# Designing a minibinder against DNA polymerase III subunit tau

The site on DNA polymerase III subunit tau from Oscillospiraceae poses a problem of mixed chemistry. Charged, polar and greasy side chains lie close together on a mostly helical surface, and a binder must repay the cost of stripping water from any polar group it buries. Every structure here is predicted, and every binding outcome is computed rather than measured.

The target sequence is: MIHGEKGLGKKTLARWIAAALLCERQTGEPCGICRTCRMIADGAHPDVMVAKANSNGNYIVDDSIRPIVAEAPVAPNEARMKVYIIPDLDLSVNTVIQVQNILLKVIEEPPEHTAIILTARSKEIFLPTIISRVLSLGMTSVTEAESMECLQEKYPAVAPALISEAVSAGRGNIGRCVEYLEHSQFFDSVKLARGLCDAMCSGNEYDVLKTLFVADGKKTLLREGLSLFQEILRDSAAFRLGGESEKSVSCAKEGAKTLSRSLSSDQAVRLYDIVSDYIGRIDANCNISLTINSLAGQIYSVTGK

The starting minibinder, 74 residues long, is: SFFDVFDRMMDRFEEQIAAVKDKEKKLKVLNYAARQIRLSNQPLLENGGDAEATKEFFEEADKHVATMKELAAQ

Predicted complex (target, then binder):
């Protein structure tokens, strides 16, 4: 079982482990050049199966999970083993317990030629009976240098300055870095969070209000932007207490350093808690425009005169 | 739409804000403007942005601009 935050490369690691198990050279890691390794990299190997959730992220038990249990005893097509990868099991919120109970049949008595790899954001969602029978691997973010190296290798045609910008935004989370390069929702959320940080650094309550209203009518942008802003507030509080820059995690490391000079750790904690409450209101489908207007007032109450 | 009304509110005040050159006075004007916009937004949103609430805001806008000029002059 591989667990950790979204975007850390859990699925990539799962495929790497599959390649190591099935590699024709048997060196303890995938050679990358044999037919088996190449087929696994292309997602085309008949003995490496990746389970598919529906469009909502839920596994349909009869379509995706019961066939794994039924097929697991069957000998591999061409490799020495079969590998089943079940990604993001914790996102299957409606069926996560049912899926686990079905998988127990295979996990308790696994066929010699079959391996099952699970991924999740947290291992807390797993039954104790599964936890006791699997090897758990916790993933953390990588260094910025490792992110840079990975992105340069993956995107050799992209200018180094653009890769550097993506790493500045996504830090050691390679998935976020990729989303930034692709100008996905994360890109816009970073702009919102950095804008809030900059507005607060200026002491300018008008710019805070103006920045928040850019996200009016854009629930997902607002929610994700506020979540990233909480990371900036956490970094700011840590810098105020003498924290090292290598431990910062936010998309606005330099902005958080600047903010730490004018925002006390107590103010940062109060703002963090306020923002958590407002994310909860957004998740409860409160009116977005009223929520933004109220949030702007709460920010003024902490930082204003 | 509420976003269009909000943009018009911001445009009304931004010209007066831009006219203020002194940093300290500009901060006072900005904080005043932000407060007045926020206080005006609450009833507009509760009334669904109706014509009466919108009219009332723009009738008060000249008073707010006058106050912003006074703050800039202190």
């Amino acid at each position: 079982m591989i667990h950790g935050e979204k975007g850390l490369g859990k699925k990539t690691l799962a495929r790497w482990i599959a390649a190591a198990l099935l590699c024709e050279r048997q060196t303890g890691e995938p050679c990358g050049i044999c037919r088996t390794c190449r087929m696994i990299a292309d997602g085309a190997h008949p003995d490496v199966m990746v389970a598919k959730a529906n469009s909502n992220g839920n596994y349909i038990v009869d379509d995706s999970i019961r066939p794994i249990v039924a097929e697991a005893p069957v000998a591999p097509n061409e490799a020495r083993m079969k590998v089943y990868i079940i990604p993001d099991l914790d996102l299957s919120v409606n069926t996560v317990i049912q899926v686990q109970n079905i998988l127990l049949k295979v996990i308790e008595e696994p066929p010699e030629h079959t391996a099952i790899i699970l991924t999740a954001r947290s291992k807390e969602i797993f039954l104790p009976t599964i936890i006791s029978r699997v090897l758990s691997l916790g993933m953390t973010s990588v260094t910025e240098a490792e992110s840079m190296e990975c992105l340069q290798e993956k995107y050799p045609a992209v200018a180094p300055a653009l890769i550097s910008e993506a790493v500045s935004a996504g830090r050691g989370n390679i998935g976020r870095c990729v989303e930034y390069l692709e100008h996905s929702q994360f890109f816009d959320s970073v702009k919102l969070a950095r804008g809030l940080c900059d507005a607060m650094c200026s002491g300018n309550e008008y710019d805070v209000l103006k920045t928040l209203f850019v996200a009016d009518g854009k629930k997902t942008l607002l929610r994700e932007g506020l979540s990233l802003f909480q990371e900036i507030l956490r970094d700011s509080a840590a810098f105020r207490l003498g924290g090292e820059s290598e431990k910062s995690v936010s998309c606005a490391k330099e902005g958080a350093k600047t903010l730490s000079r004018s925002l006390s750790s107590d103010q940062a904690v109060r703002l963090y808690d306020i923002v958590s409450d407002y994310i909860g209101r957004i998740d409860a489908n409160c009116n977005i425009s009223l929520t933004i207007n109220s949030l702007a007032g709460q920010i003024y109450s902490v930082t204003g005169k | 739409s509420f976003f269009d009304v909000f943009d018009r509110m911001m445009d009304r005040f931004e010209e007066q804000i831009a006219a203020v050159k002194d940093k300290e006075k500009k901060l006072k004007v900005l904080n005043y403007a932000a407060r007045q916009i926020r206080l005006s937004n609450q009833p507009l949103l509760e009334n669904g942005g109706d014509a009466e609430a919108t009219k009332e805001f723009f009738e008060e806008a000249d008073k707010h601009v006058a106050t912003m000029k006074e703050l800039a002059a202190q």

Mutations are always in the binder, and each candidate is built on the best design so far and compared with it.

## F6N

F6 lies in helix 1 of the starting design, which has no reliable placement on the target and hence no contacts to assign. How would you describe the impact of F6N on predicted binding?

Negative, most likely. The candidate is not reliably placed either, so contacts offer no explanation. Trading an aromatic ring for a small amide may weaken the binder's own packing.

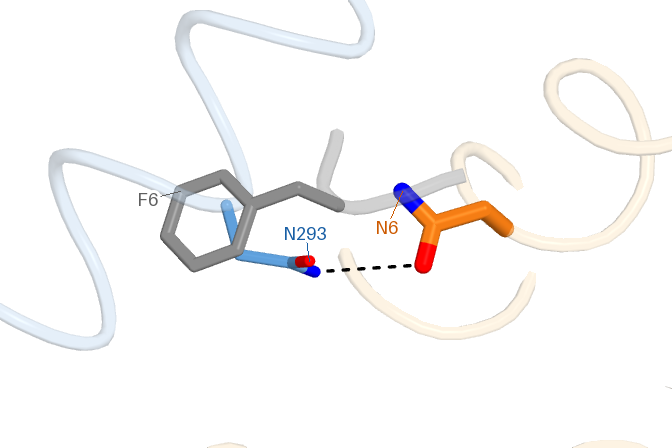
F6N near target N293, with the old binder laid onto the new pose, the old side chain gray, the new one orange and target residues blue. The close-ups each come from a single predicted structure, whose polar contacts are dashed; some don't hold up in repeat predictions, and the text doesn't count them.

## R38K

R38, in helix 2, likewise has no known partner. Does R38K raise, lower or preserve predicted binding?

It lowers it, and the pose stays uncertain. Lysine keeps the charge but lacks arginine's flat, hydrogen-bonding guanidinium group, so charge alone may not suffice here.

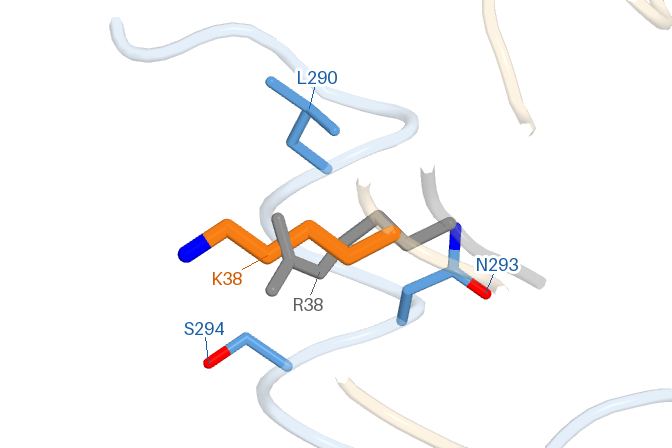
R38K with target L290, N293 and S294, the old binder laid onto the new pose.

## A34E

A34 is a small helix 2 residue, also without assignable contacts. True or false: with A34E, the binder is predicted to bind less well than the starting design.

True. No dependable pose emerges to show whether glutamate's size or its charge is responsible.

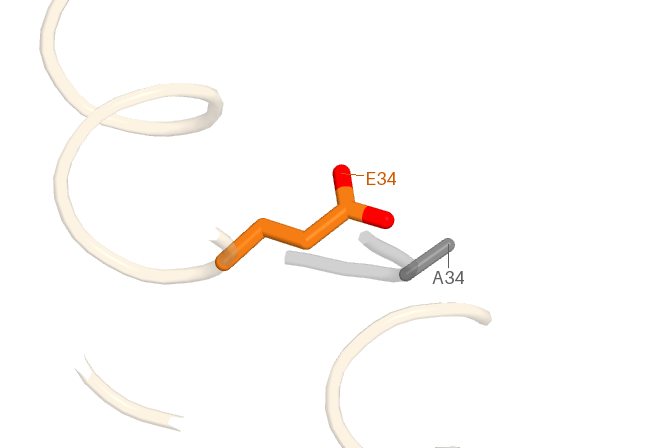
A34E, the old binder laid onto the new pose, with no target residue close enough to draw.

## N41Q

N41Q lengthens a helix 2 amide whose partners are unknown at this stage. In your view, is it a gain or a loss for predicted binding?

Seemingly a loss. The extra methylene may misplace the amide, though with neither design firmly docked this is conjecture. The starting design stays.

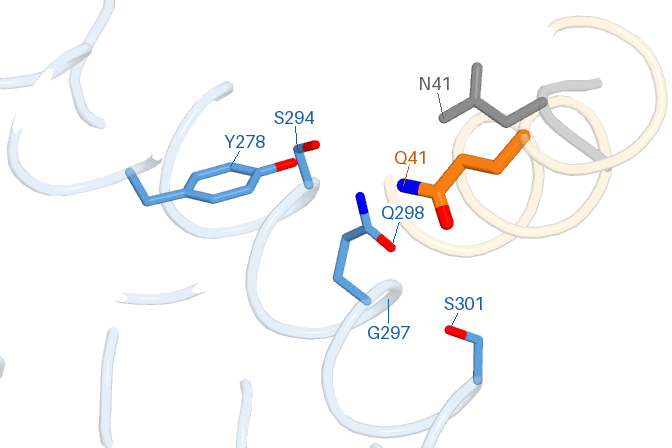
N41Q with target Y278, S294, G297, Q298 and S301, the old binder laid onto the new pose.

## L30F

L30, again in helix 2, has no established contact. What impact would you expect L30F to have on binding?

Strongly positive, by prediction. The binder now settles into a credible pose, with F30 grazing N204 in a target loop. So light a touch hardly explains the gain; the larger ring may also steady the binder's helices. L30F is carried forward.

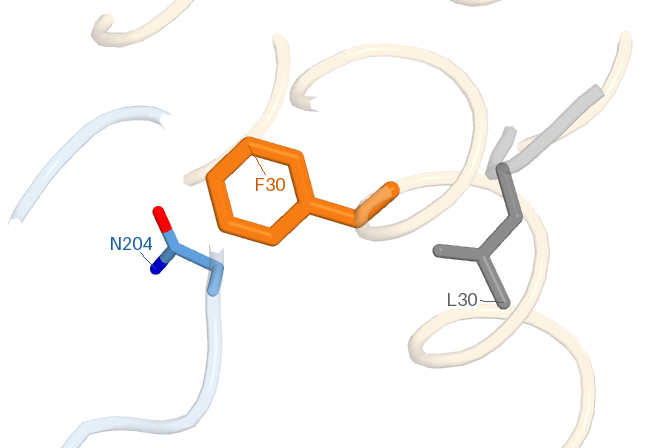
L30F beside target N204, the old binder laid onto the new pose.

## R35H

In the best design so far, R35 of helix 2 brushes target E205. Indicate whether R35H raises, lowers or preserves modelled binding.

It lowers it sharply, and the pose becomes unreliable. Histidine is shorter and mostly uncharged, so it probably cannot match arginine's attraction to the glutamate.

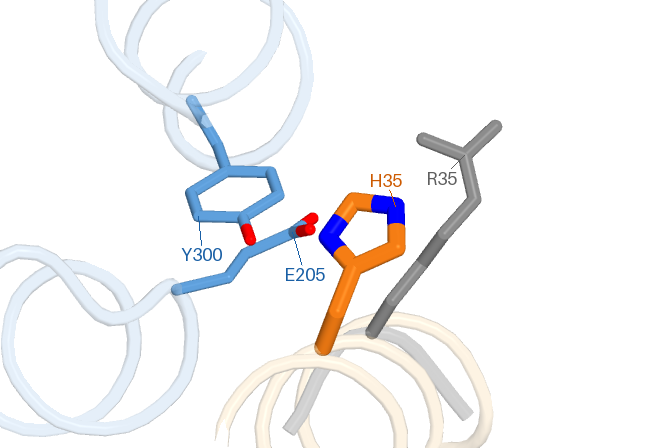
R35H with target E205 and Y300, the variant laid onto the earlier design's pose.

## A34T, Q42R and N47A

All three sites are in helix 2. A34 lightly touches target N204, E205 and Y206, Q42 hydrogen-bonds to target N293, and N47 has no lasting contact. True or false: with A34T, Q42R and N47A, predicted binding falls below that of the best design so far.

True, and by a wide margin. The candidate has no trustworthy pose. Branched threonine might crowd the interface or strain the helix, but no single mutation can be blamed.

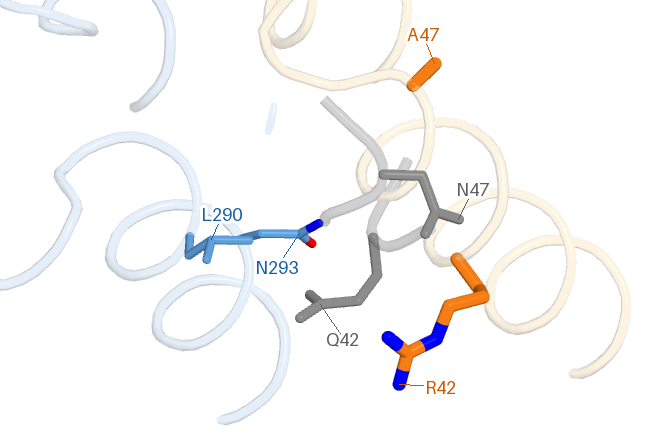
Q42R and N47A with target L290 and N293, the variant laid onto the earlier design's pose.

## V29L

V29, in helix 2, makes no steady contact with the target. Would you call V29L a gain or a loss for computed binding?

Seemingly a heavy loss, with the docking no longer dependable. Target contacts do not explain it. The longer side chain may disturb packing within the binder.

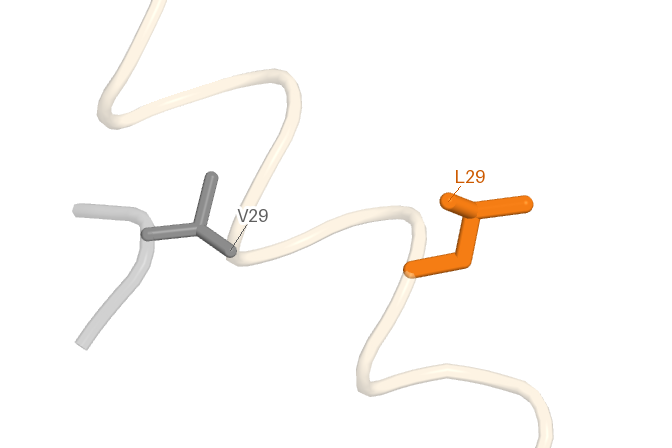
V29L, the variant laid onto the earlier design's pose, with no target residue within drawing range.

## A34T, R35H and E46L

Along helix 2, A34 skims target N204, E205 and Y206, R35 skims E205, and E46 just reaches target L290. How would you describe the joint impact of A34T, R35H and E46L on predicted binding?

Very negative, most likely, and the pose is again in doubt. R35H alone causes a large drop, so this result says little about the other two mutations. The L30F design remains the best so far.

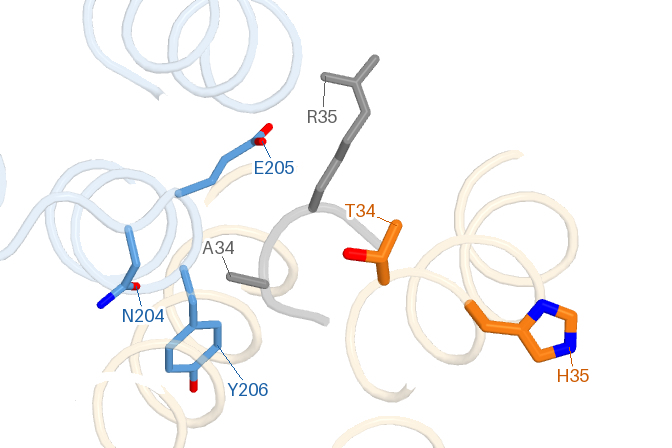
A34T and R35H with target N204, E205 and Y206, the variant laid onto the earlier design's pose.

## V20T, E46L and A51K

V20 in a loop and A51 in helix 3 have no steady target partners, while E46 lightly touches target L290. Do V20T, E46L and A51K together raise, lower or preserve predicted binding?

They raise it. L46 nestles against L290, and the backbone of binder F58 gains a hydrogen bond to target Y206; T20 and K51 still make no lasting contact. Leucine plausibly suits a greasy neighbor better than a carboxylate does, and R35H could have masked that benefit earlier. The credit nevertheless belongs to the trio, and all three are kept.

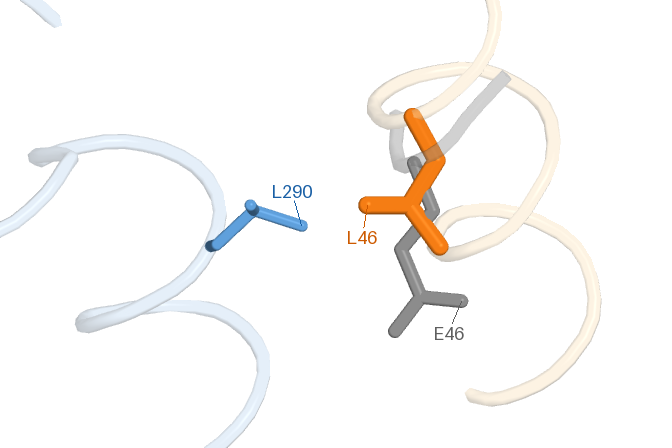
E46L beside target L290.

## V5R

V5, in helix 1, does not steadily engage the target. True or false: with V5R, the binder is no longer expected to bind as well as the best design so far.

False; it is predicted to bind better. R5 finds no regular partner either, so contacts leave the gain unexplained. Arginine favors helices more than valine does, which may help. V5R is carried forward.

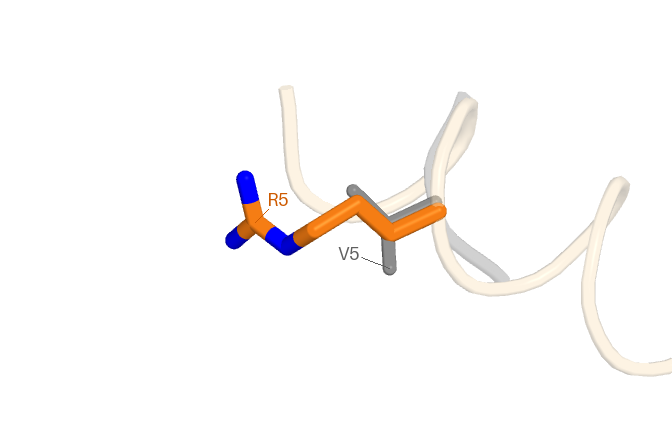
V5R, with no target residue near enough to be drawn.

## Q42R

Q42 now only grazes target L290 and N293. Is Q42R by itself a gain or a loss for predicted binding?

Seemingly neither; a wash. R42 grazes the same residues, although binder F30 now rests against target N204. Position 42 appears peripheral enough in this design to accept either long polar side chain. Q42 is retained.

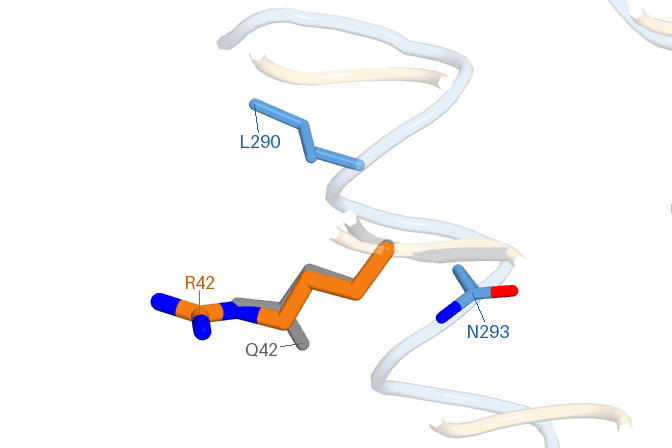
Q42R with target L290 and N293.

## R35K, D62Y and K69E

R35 lies against target E205 and forms a salt bridge with it. In helix 3, D62 presses on and hydrogen-bonds to target Y206 while forming a salt bridge with K210, and K69 brushes target N204 and D207. What is the expected impact of R35K, D62Y and K69E on binding?

Strongly negative, most likely. K35 still lies against E205 but loses the salt bridge, Y62 only skims Y206 and K210, and E69 has no steady contact. Binder R38 also loses its hydrogen bond to the target's N293 backbone, and binder F58 and A61 lose their hydrogen bond and packing, respectively, with Y206. The broken charge pairs probably loosen the interface, though the three effects cannot be separated.

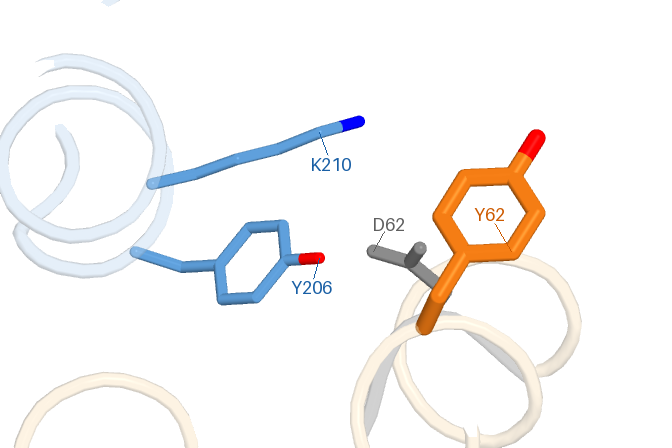
D62Y with target Y206 and K210.

## D62W

D62 holds target Y206 through packing and a hydrogen bond, and pairs with K210. Indicate whether D62W raises, lowers or preserves predicted binding.

It lowers it greatly, leaving no credible pose. Like tyrosine, tryptophan is bulky and uncharged, which suggests that this spot needs a compact carboxylate more than extra aromatic surface.

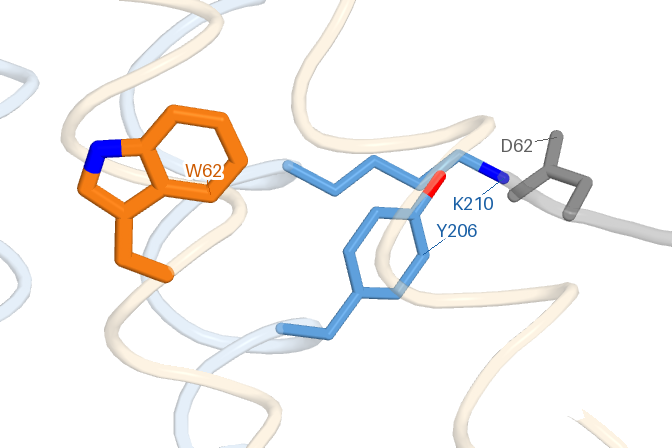
D62W with target Y206 and K210, the variant laid onto the earlier design's pose.

## What this target wants

The best design overall carries V5R, V20T, L30F, E46L and A51K. It is predicted to bind far better than the start, through a confidently modelled interface.

Its sequence is: SFFDRFDRMMDRFEEQIAATKDKEKKLKVFNYAARQIRLSNQPLLLNGGDKEATKEFFEEADKHVATMKELAAQ

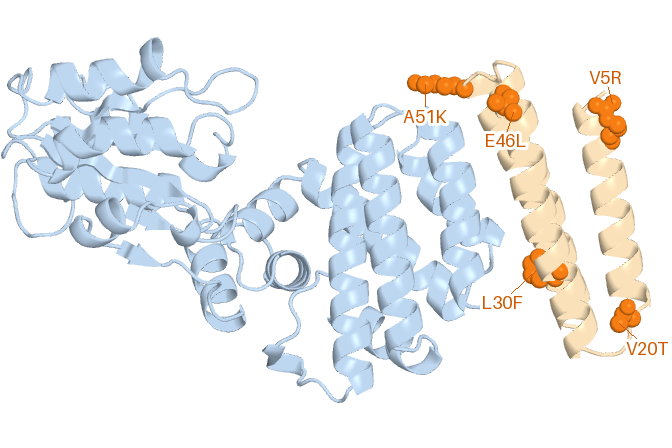
The whole final complex, with the target pale blue, the binder pale orange and side chains that differ from the start as orange spheres.

The predictions favor an interface carried by binder helices 2 and 3, with arginines at 35 and 38 forming salt bridges to target E205. R38 also lies against target L209, N293, A296 and G297 and hydrogen-bonds to N293, as does the short amide of binder N41. At 62 they favor aspartate, which engages both Y206 and K210.

Nonpolar packing completes the modelled interface. Binder I37, F58, A61 and V65 gather around target Y206, with F58 also reaching L209 and F213. Binder L45 and T54 meet F213, and L45 and L46 cover L290. These positions appear to suit hydrophobic surface, though only 46 is varied here, and never alone.

The predictions also favor phenylalanine at 30, valine at 29 and arginine at 5, despite little or no target contact. They argue against histidine at 35, large aromatics at 62 and, more tentatively, anything larger than alanine at 34. Even conservative swaps such as V29L, R38K and N41Q are predicted to cost binding, so side-chain shape seems to matter alongside chemical class.